A surface that mixes arginines, exposed backbone and small hydrophobic patches poses a chemical problem: a binder must cover the nonpolar atoms while replacing the water that solvates the polar ones. Such a site lay on the target, an XRE-family helix-turn-helix transcriptional regulator from Solirubrobacterales.

Target sequence: MPGRSRHHLDLGEAIRARRRDLGISQEALADRIGIDRTYLSGIERGERNPSYTNLLRIASALRVPFSELQAAAEARSAQKRA

Starting nanobody: QVQLVESGGGLVQAGGSLRLSCAASRSILGLLVVGWYRQAPGKQRELVADISTRDRTLYADSVKGRFTIARDNAKNTAYLQMNSLKPEDTAVYYCNAYIEFYPEEDLWGQGTQVTVSS

Predicted complex (target, then binder):
């Protein structure tokens, strides 16, 4: 399985946090962007290496540019190193 | 310049239904992600539902199963069917639209009041 690097973990956590903040389920988000819920769950846990197109679709559905998700992931990584 | 105009709000008793409409001033609604947000007094504006350019829908957990979003590109209008309304659904409802991948460059309607009485 690709994934489970620090980068995949931090991005997955940022995606999960934003999704939960919006009050939407994994199933709802997966359906909205056209991927399987189990695959989205794997993305959120850092176990998958999603395509750039899927990352853009996830960010768009979460009402943020992808750069904001990436920044949130980097902030999580910086906090863990502190 | 594109404008969004909501209609269909009003007063309804709990358990009732309303249908909101959002009309765009130009025939570009099919190129946009279109959605509905609501804001109750003293609360933050929150997502209710949206529909993608590929007609995939998203619903907040609080409305799933009761609300249905749809789009009619020929009429350049989006709709929110609200069934089984609860007093907690009382809010100003806003139509919102944005170009996919640029959600920060969005457009807002002026809002329509929905009031659900006991």
């Amino acid at each position: 399985m690709p994934g489970r690097s620090r980068h995949h973990l931090d991005l997955g956590e940022a995606i999960r946090a934003r999704r939960r903040d919006l009050g939407i389920s994994q199933e709802a988000l997966a359906d909205r962007i056209g991927i399987d819920r189990t695959y989205l769950s794997g993305i959120e846990r850092g176990e998958r290496n999603p395509s750039y197109t899927n990352l853009l679709r996830i960010a768009s559905a979460l009402r943020v540019p992808f750069s904001e998700l990436q920044a949130a992931a980097e902030a999580r990584s910086a906090q863990k190193r502190a | 310049q594109v404008q969004l105009v909501e209609s269909g709000g009003g007063l309804v008793q709990a358990g009732g239904s309303l249908r909101l409409s959002c009309a765009a001033s130009r025939s570009i609604l099919g190129l946009l992600v279109v959605g509905w947000y609501r804001q109750a007094p003293g609360k933050q504006r929150e997502l209710v539902a949206d529909i993608s350019t590929r007609d995939r829908t998203l619903y907040a957990d609080s409305v799933k199963g009761r609300f249905t979003i749809a789009r009619d590109n020929a009429k350049n209008t989006a709709y929110l069917q609200m069934n089984s309304l609860k007093p907690e659904d009382t809010a100003v409802y806003y139509c919102n639209a944005y170009i996919e991948f640029y959600p920060e460059e969005d457009l807002w309607g002026q809002g329509t009041q929905v009031t659900v009485s006991s």

Each chain was numbered sequentially, without an antibody scheme. All structures and binding outcomes were computed, not measured.

Initially, the binder's CDR2 lay against target R32, CDR3 reached target L56 to P65, and binder Y37, N96, Y98, P103 and D106 surrounded target R63. Each candidate was made from the best design so far, the incumbent, and only improvements were carried forward.

## Candidate 1

Grafting D106S onto the starting design left its predicted grip about the same. CDR3 lost a salt bridge to target R63, but binder D50 gained one, which may have compensated.

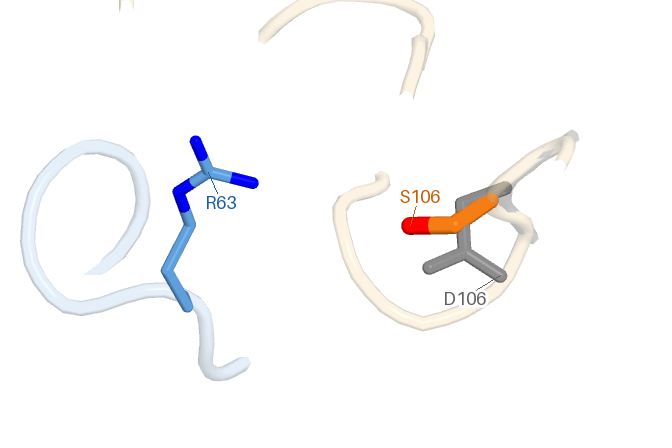
D106S beside target R63, with the old side chain gray, the new one orange and the target blue. These views use one predicted model apiece and draw its polar contacts as dashes; only those that persist from model to model count as bonds in the text.

## Candidate 2

Predicted binding after I99R was stronger, and this candidate became the incumbent. Neither side chain at this CDR3 position touched the target consistently. Binder S52 newly rested against target R32, but the contacts offered no direct explanation.

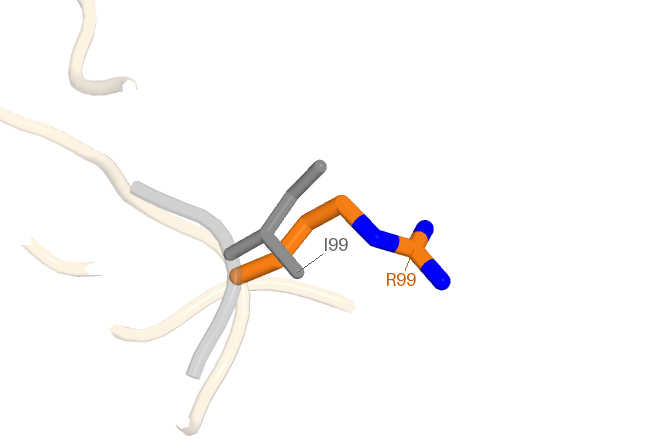
I99R, with no target residue near enough to draw.

## Candidate 3

Checked in silico, R56K+T57S+F101G looked like a large downgrade. In CDR2, lysine still touched target R32 but lost arginine's hydrogen bond to the D31 backbone and its packing against G34. Binder position 57 stayed peripheral. In CDR3, glycine removed the ring covering target L56 and R57. Either loss could have mattered.

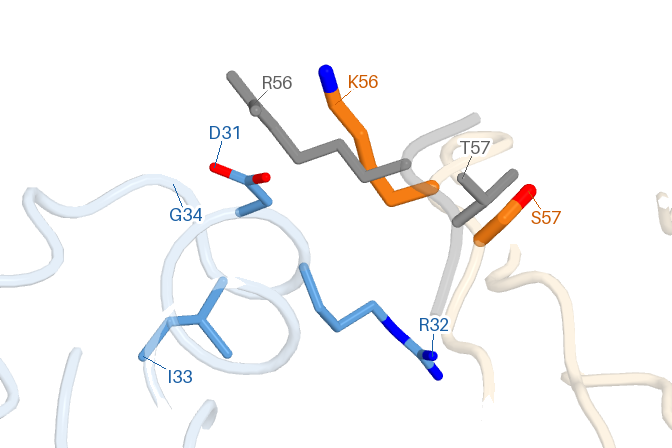
R56K+T57S beside target D31, R32, I33 and G34.

## Candidate 4

Against the incumbent, Y59E won on predicted binding and was kept. This CDR2 tyrosine had grazed target A28, and glutamate only grazed I24 and A28, while binder L58 lost its packing against A28. These small shifts did not explain the gain.

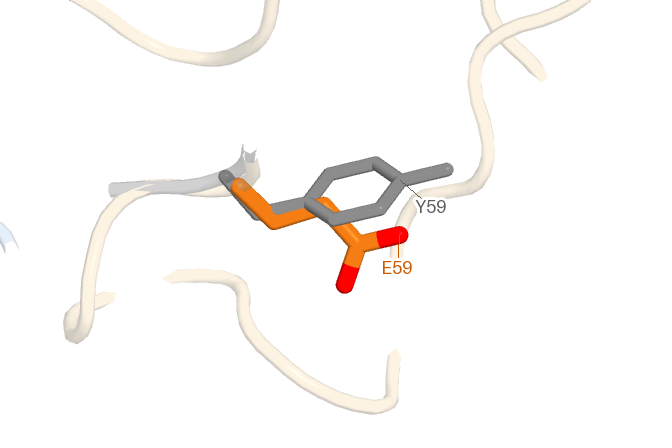
Y59E, with no target residue near enough to draw.

## Candidate 5

The modelled affinity of V33P+D50E+Y98S was far lower than the incumbent's. No reliable pose emerged. Previously, V33 in CDR1 had skimmed target R32, D50 in CDR2 had formed a salt bridge with it, and Y98 in CDR3 had engaged target S60 and R63. No single edit could be blamed.

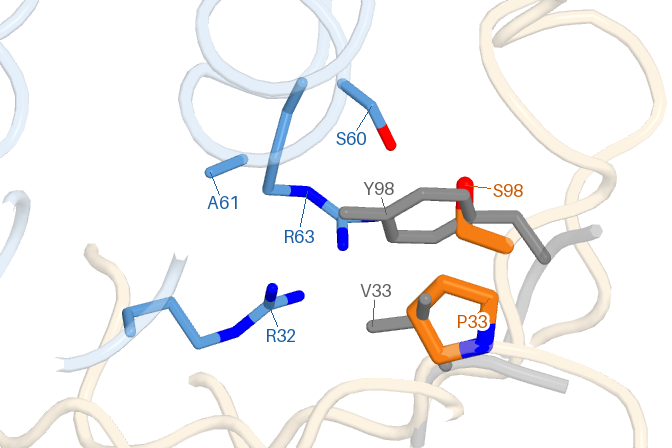
V33P+Y98S laid onto the earlier pose, beside target R32, S60, A61 and R63.

## Candidate 6

By computation, Y98R+F101S+P103N was a large loss for binding. Arginine preserved tyrosine's contacts but put positive charge near target R32 and R63. The other CDR3 edits gave up packing against target L56, R57, R63 and V64. Repulsion and lost packing plausibly outweighed contacts gained elsewhere.

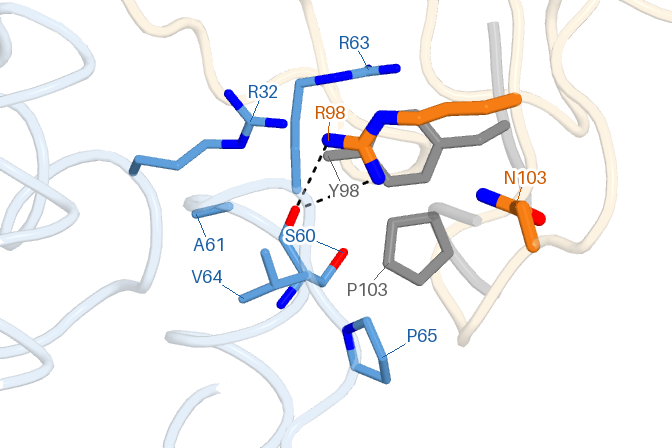
Y98R+P103N beside target R32, S60, A61, R63, V64 and P65.

## Candidate 7

Grafting S52N+E59Y+E100D onto the incumbent greatly loosened its predicted grip. Binder position 52 still lay against target R32, position 59 remained marginal, and position 100 still hydrogen-bonded to target S60. The contacts did not account for so large a drop.

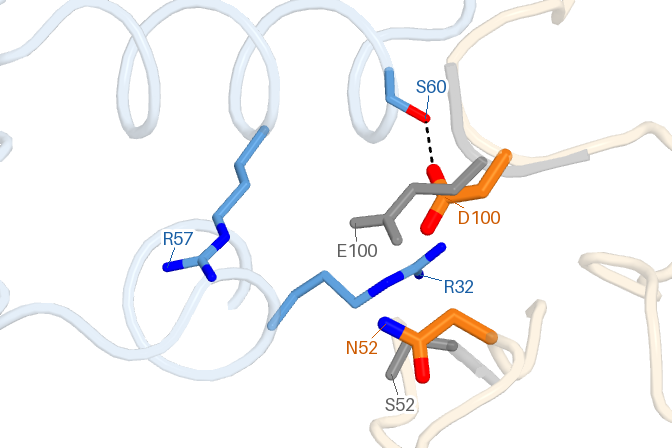
S52N+E100D beside target R32, R57 and S60.

## Candidate 8

Computed binding after S52N alone was about the same. Asparagine kept this CDR2 position against target R32 and added a hydrogen bond to its backbone. Such a bond replaces one to water, which may explain the lack of benefit.

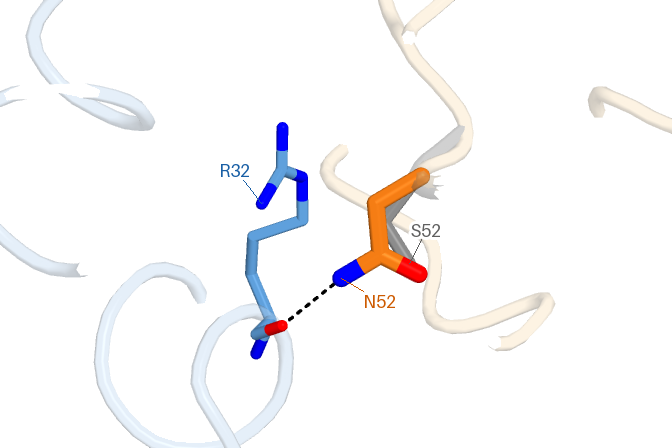
S52N beside target R32.

## Candidate 9

In silico, R56H+T57E+E104Y appeared to be a severe downgrade. Histidine bonded to the backbone of target R32 instead of D31 and no longer covered G34. Binder E57 only brushed the target. In CDR3, tyrosine met target P65 more fully than glutamate had, without rescuing the combination.

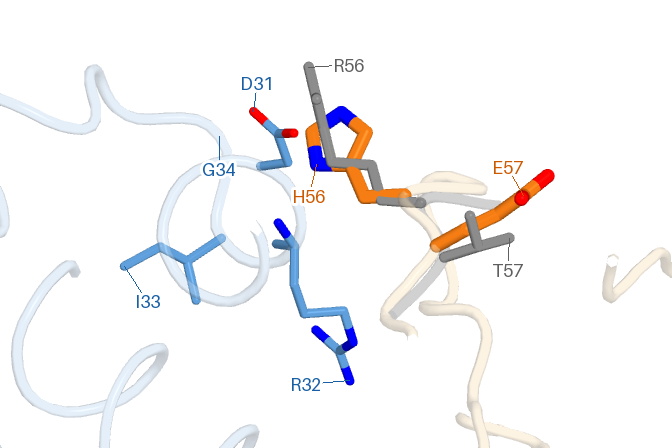
R56H+T57E beside target D31, R32, I33 and G34.

## Candidate 10

Against the incumbent, E100D roughly tied on predicted binding. The CDR3 glutamate had bonded to target S60 through its backbone. The shorter aspartate also bonded to S60, now joined by the backbone of binder F101, apparently an even exchange.

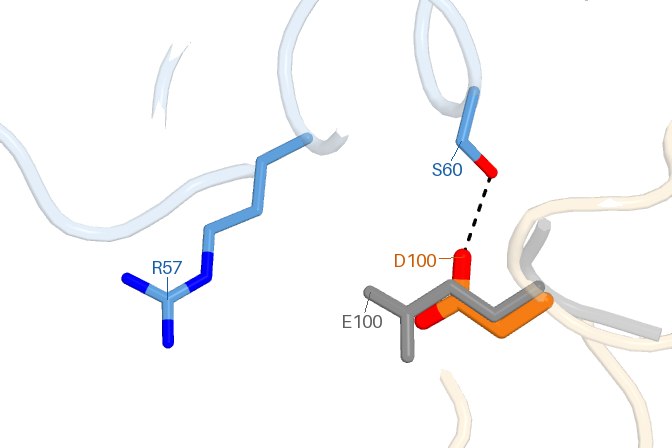
E100D beside target R57 and S60.

## Candidate 11

The expected affinity of T57D was lower than the incumbent's. Both CDR2 side chains merely grazed target R32. Binder L58 regained contact with target A28, while binder E100 lost its backbone bond to target S60. The cause was unclear, but placing an acid near arginine had produced no salt bridge.

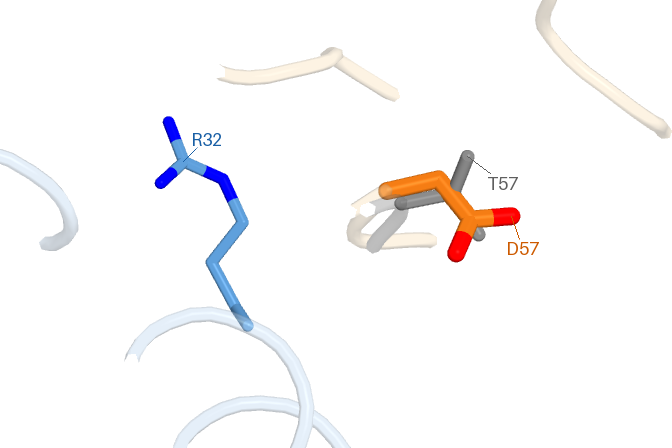
T57D beside target R32.

## Candidate 12

As modelled, L31E+E100D+D106S was a gain for binding and became the incumbent. Neither position 31 in CDR1 nor, by now, position 106 held a lasting target contact before or after editing. Binder D100 and the F101 backbone bonded to target S60, and framework L47 settled against target R63. E100D and D106S had each tied earlier, but L31E was never tried alone, so the gain could have come from it or from the combination.

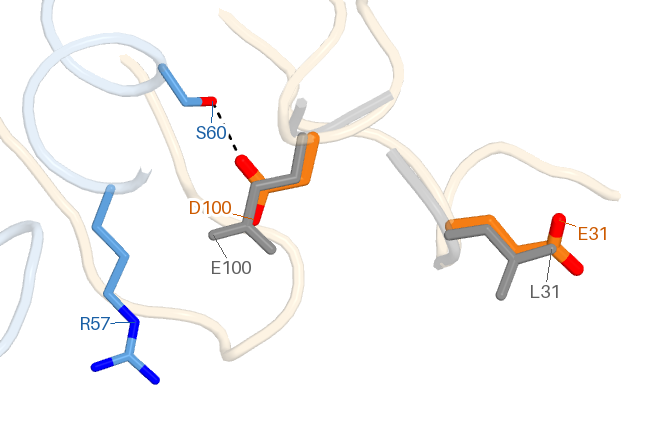
L31E+E100D, with target R57 and S60.

## Candidate 13

Introducing Y98L sharply loosened the incumbent's predicted grip. Leucine still lay against target R63 but, lacking a hydroxyl, lost the bond to the target S60 backbone. The recently gained contacts of binder L47 and the F101 backbone also disappeared. This suggested that tyrosine's pairing of a flat ring with a polar tip mattered here.

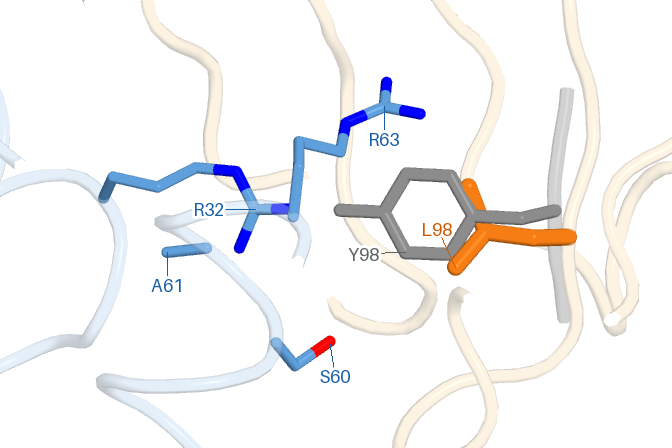
Y98L beside target R32, S60, A61 and R63.

## Candidate 14

Predicted binding after the reversion E59Y was weaker. Both residues only skimmed target I24 and A28. Packing shifted elsewhere, with some contacts gained but binder S52 leaving target R32 and binder R56 leaving target G34. Glutamate's advantage thus recurred, probably through an indirect effect.

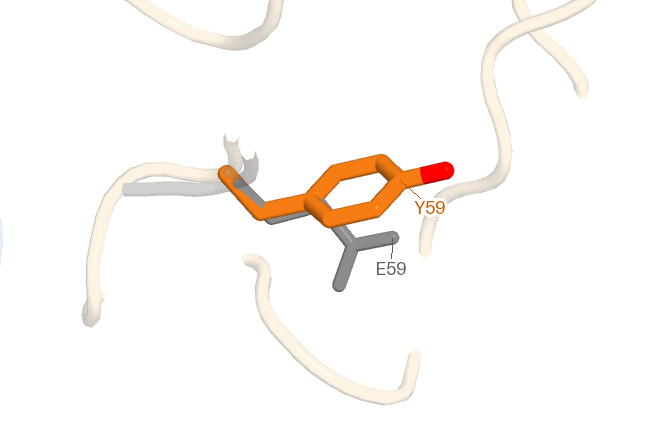
E59Y, with no target residue near enough to draw.

## Candidate 15

Checked computationally, G35F+L58R+N96H looked like a major downgrade. The binder could not be placed with confidence. Previously, G35 in CDR1 had grazed target R63, N96 in CDR3 had hydrogen-bonded to it, and L58 in CDR2 had covered target I24 and R32. Crowding near R63 or repulsion near R32 were possible causes.

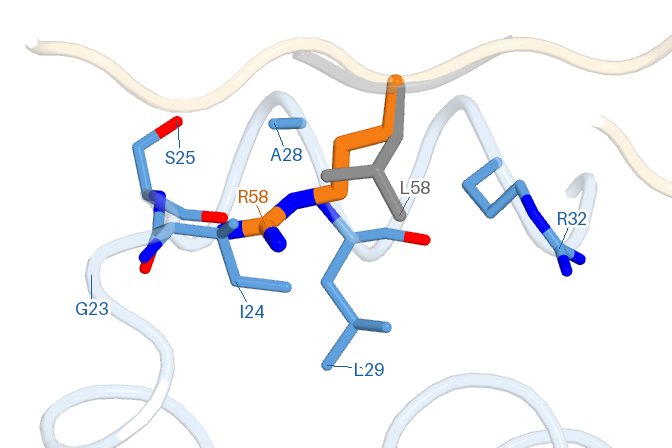
L58R laid onto the earlier pose, beside target G23, I24, S25, A28, L29 and R32.

## Candidate 16

Against the incumbent, F101L was predicted to roughly tie. Leucine lost the ring's packing against target R57 and S60 but retained contact with L56 and the backbone bond to S60. A smaller hydrophobic side chain seemed sufficient at this CDR3 position.

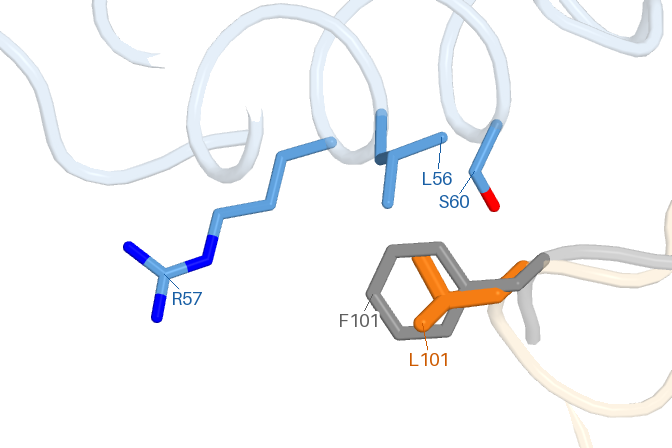
F101L beside target L56, R57 and S60.

## Candidate 17

The computed affinity of D55G was about that of the incumbent. Neither CDR2 residue engaged the target steadily. Binder S52 lost its packing against target R32, while binder R54 no longer sat near the like charge of target R57, changes that may have cancelled.

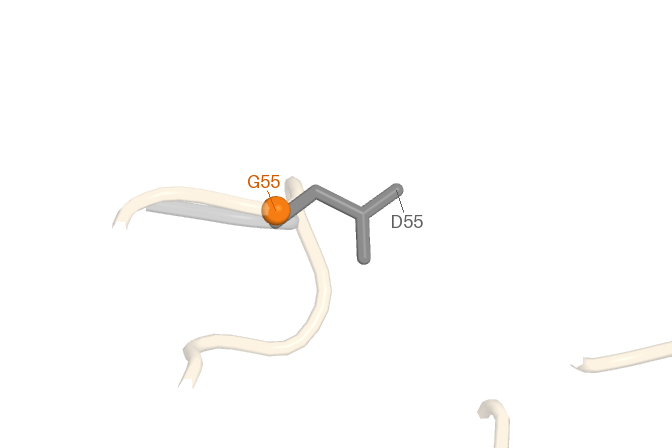
D55G, with no target residue near enough to draw.

## What the target favored

The best design was candidate 12, carrying L31E+Y59E+I99R+E100D+D106S. It was predicted to bind far better than the start, with a confidently modelled interface.

Final sequence: QVQLVESGGGLVQAGGSLRLSCAASRSILGELVVGWYRQAPGKQRELVADISTRDRTLEADSVKGRFTIARDNAKNTAYLQMNSLKPEDTAVYYCNAYRDFYPEESLWGQGTQVTVSS

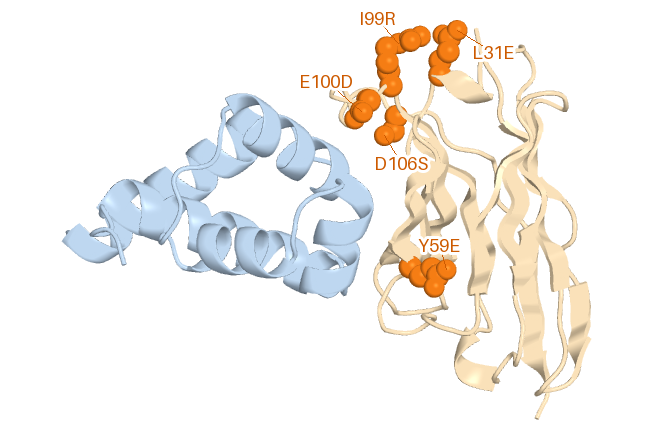
The final complex, with the target pale blue, the binder pale orange and side chains differing from the start as orange spheres.

The predictions favored a binder that enclosed target R32 and R63. Acidic D50 on the binder bridged both, Y37 and N96 hydrogen-bonded to R63, and nonpolar L47, L58 and P103 supplied packing. Binder D61 bonded to the target backbone at G23 and S25, and binder R56 at D31. These roles rested on modelled contacts and, in some cases, combined edits.

Single edits gave firmer guidance. They favored tyrosine over leucine at binder position 98 and glutamate over tyrosine at 59, while accepting either phenylalanine or leucine at 101, serine or asparagine at 52, and either acid at 100. Arginine at 99 helped without a steady contact.

The predictions disfavored aspartate at binder position 57, along with combinations that replaced R56, stripped the hydrophobic side chain from 101, or put arginine at 58 or 98, close to the target's own arginines.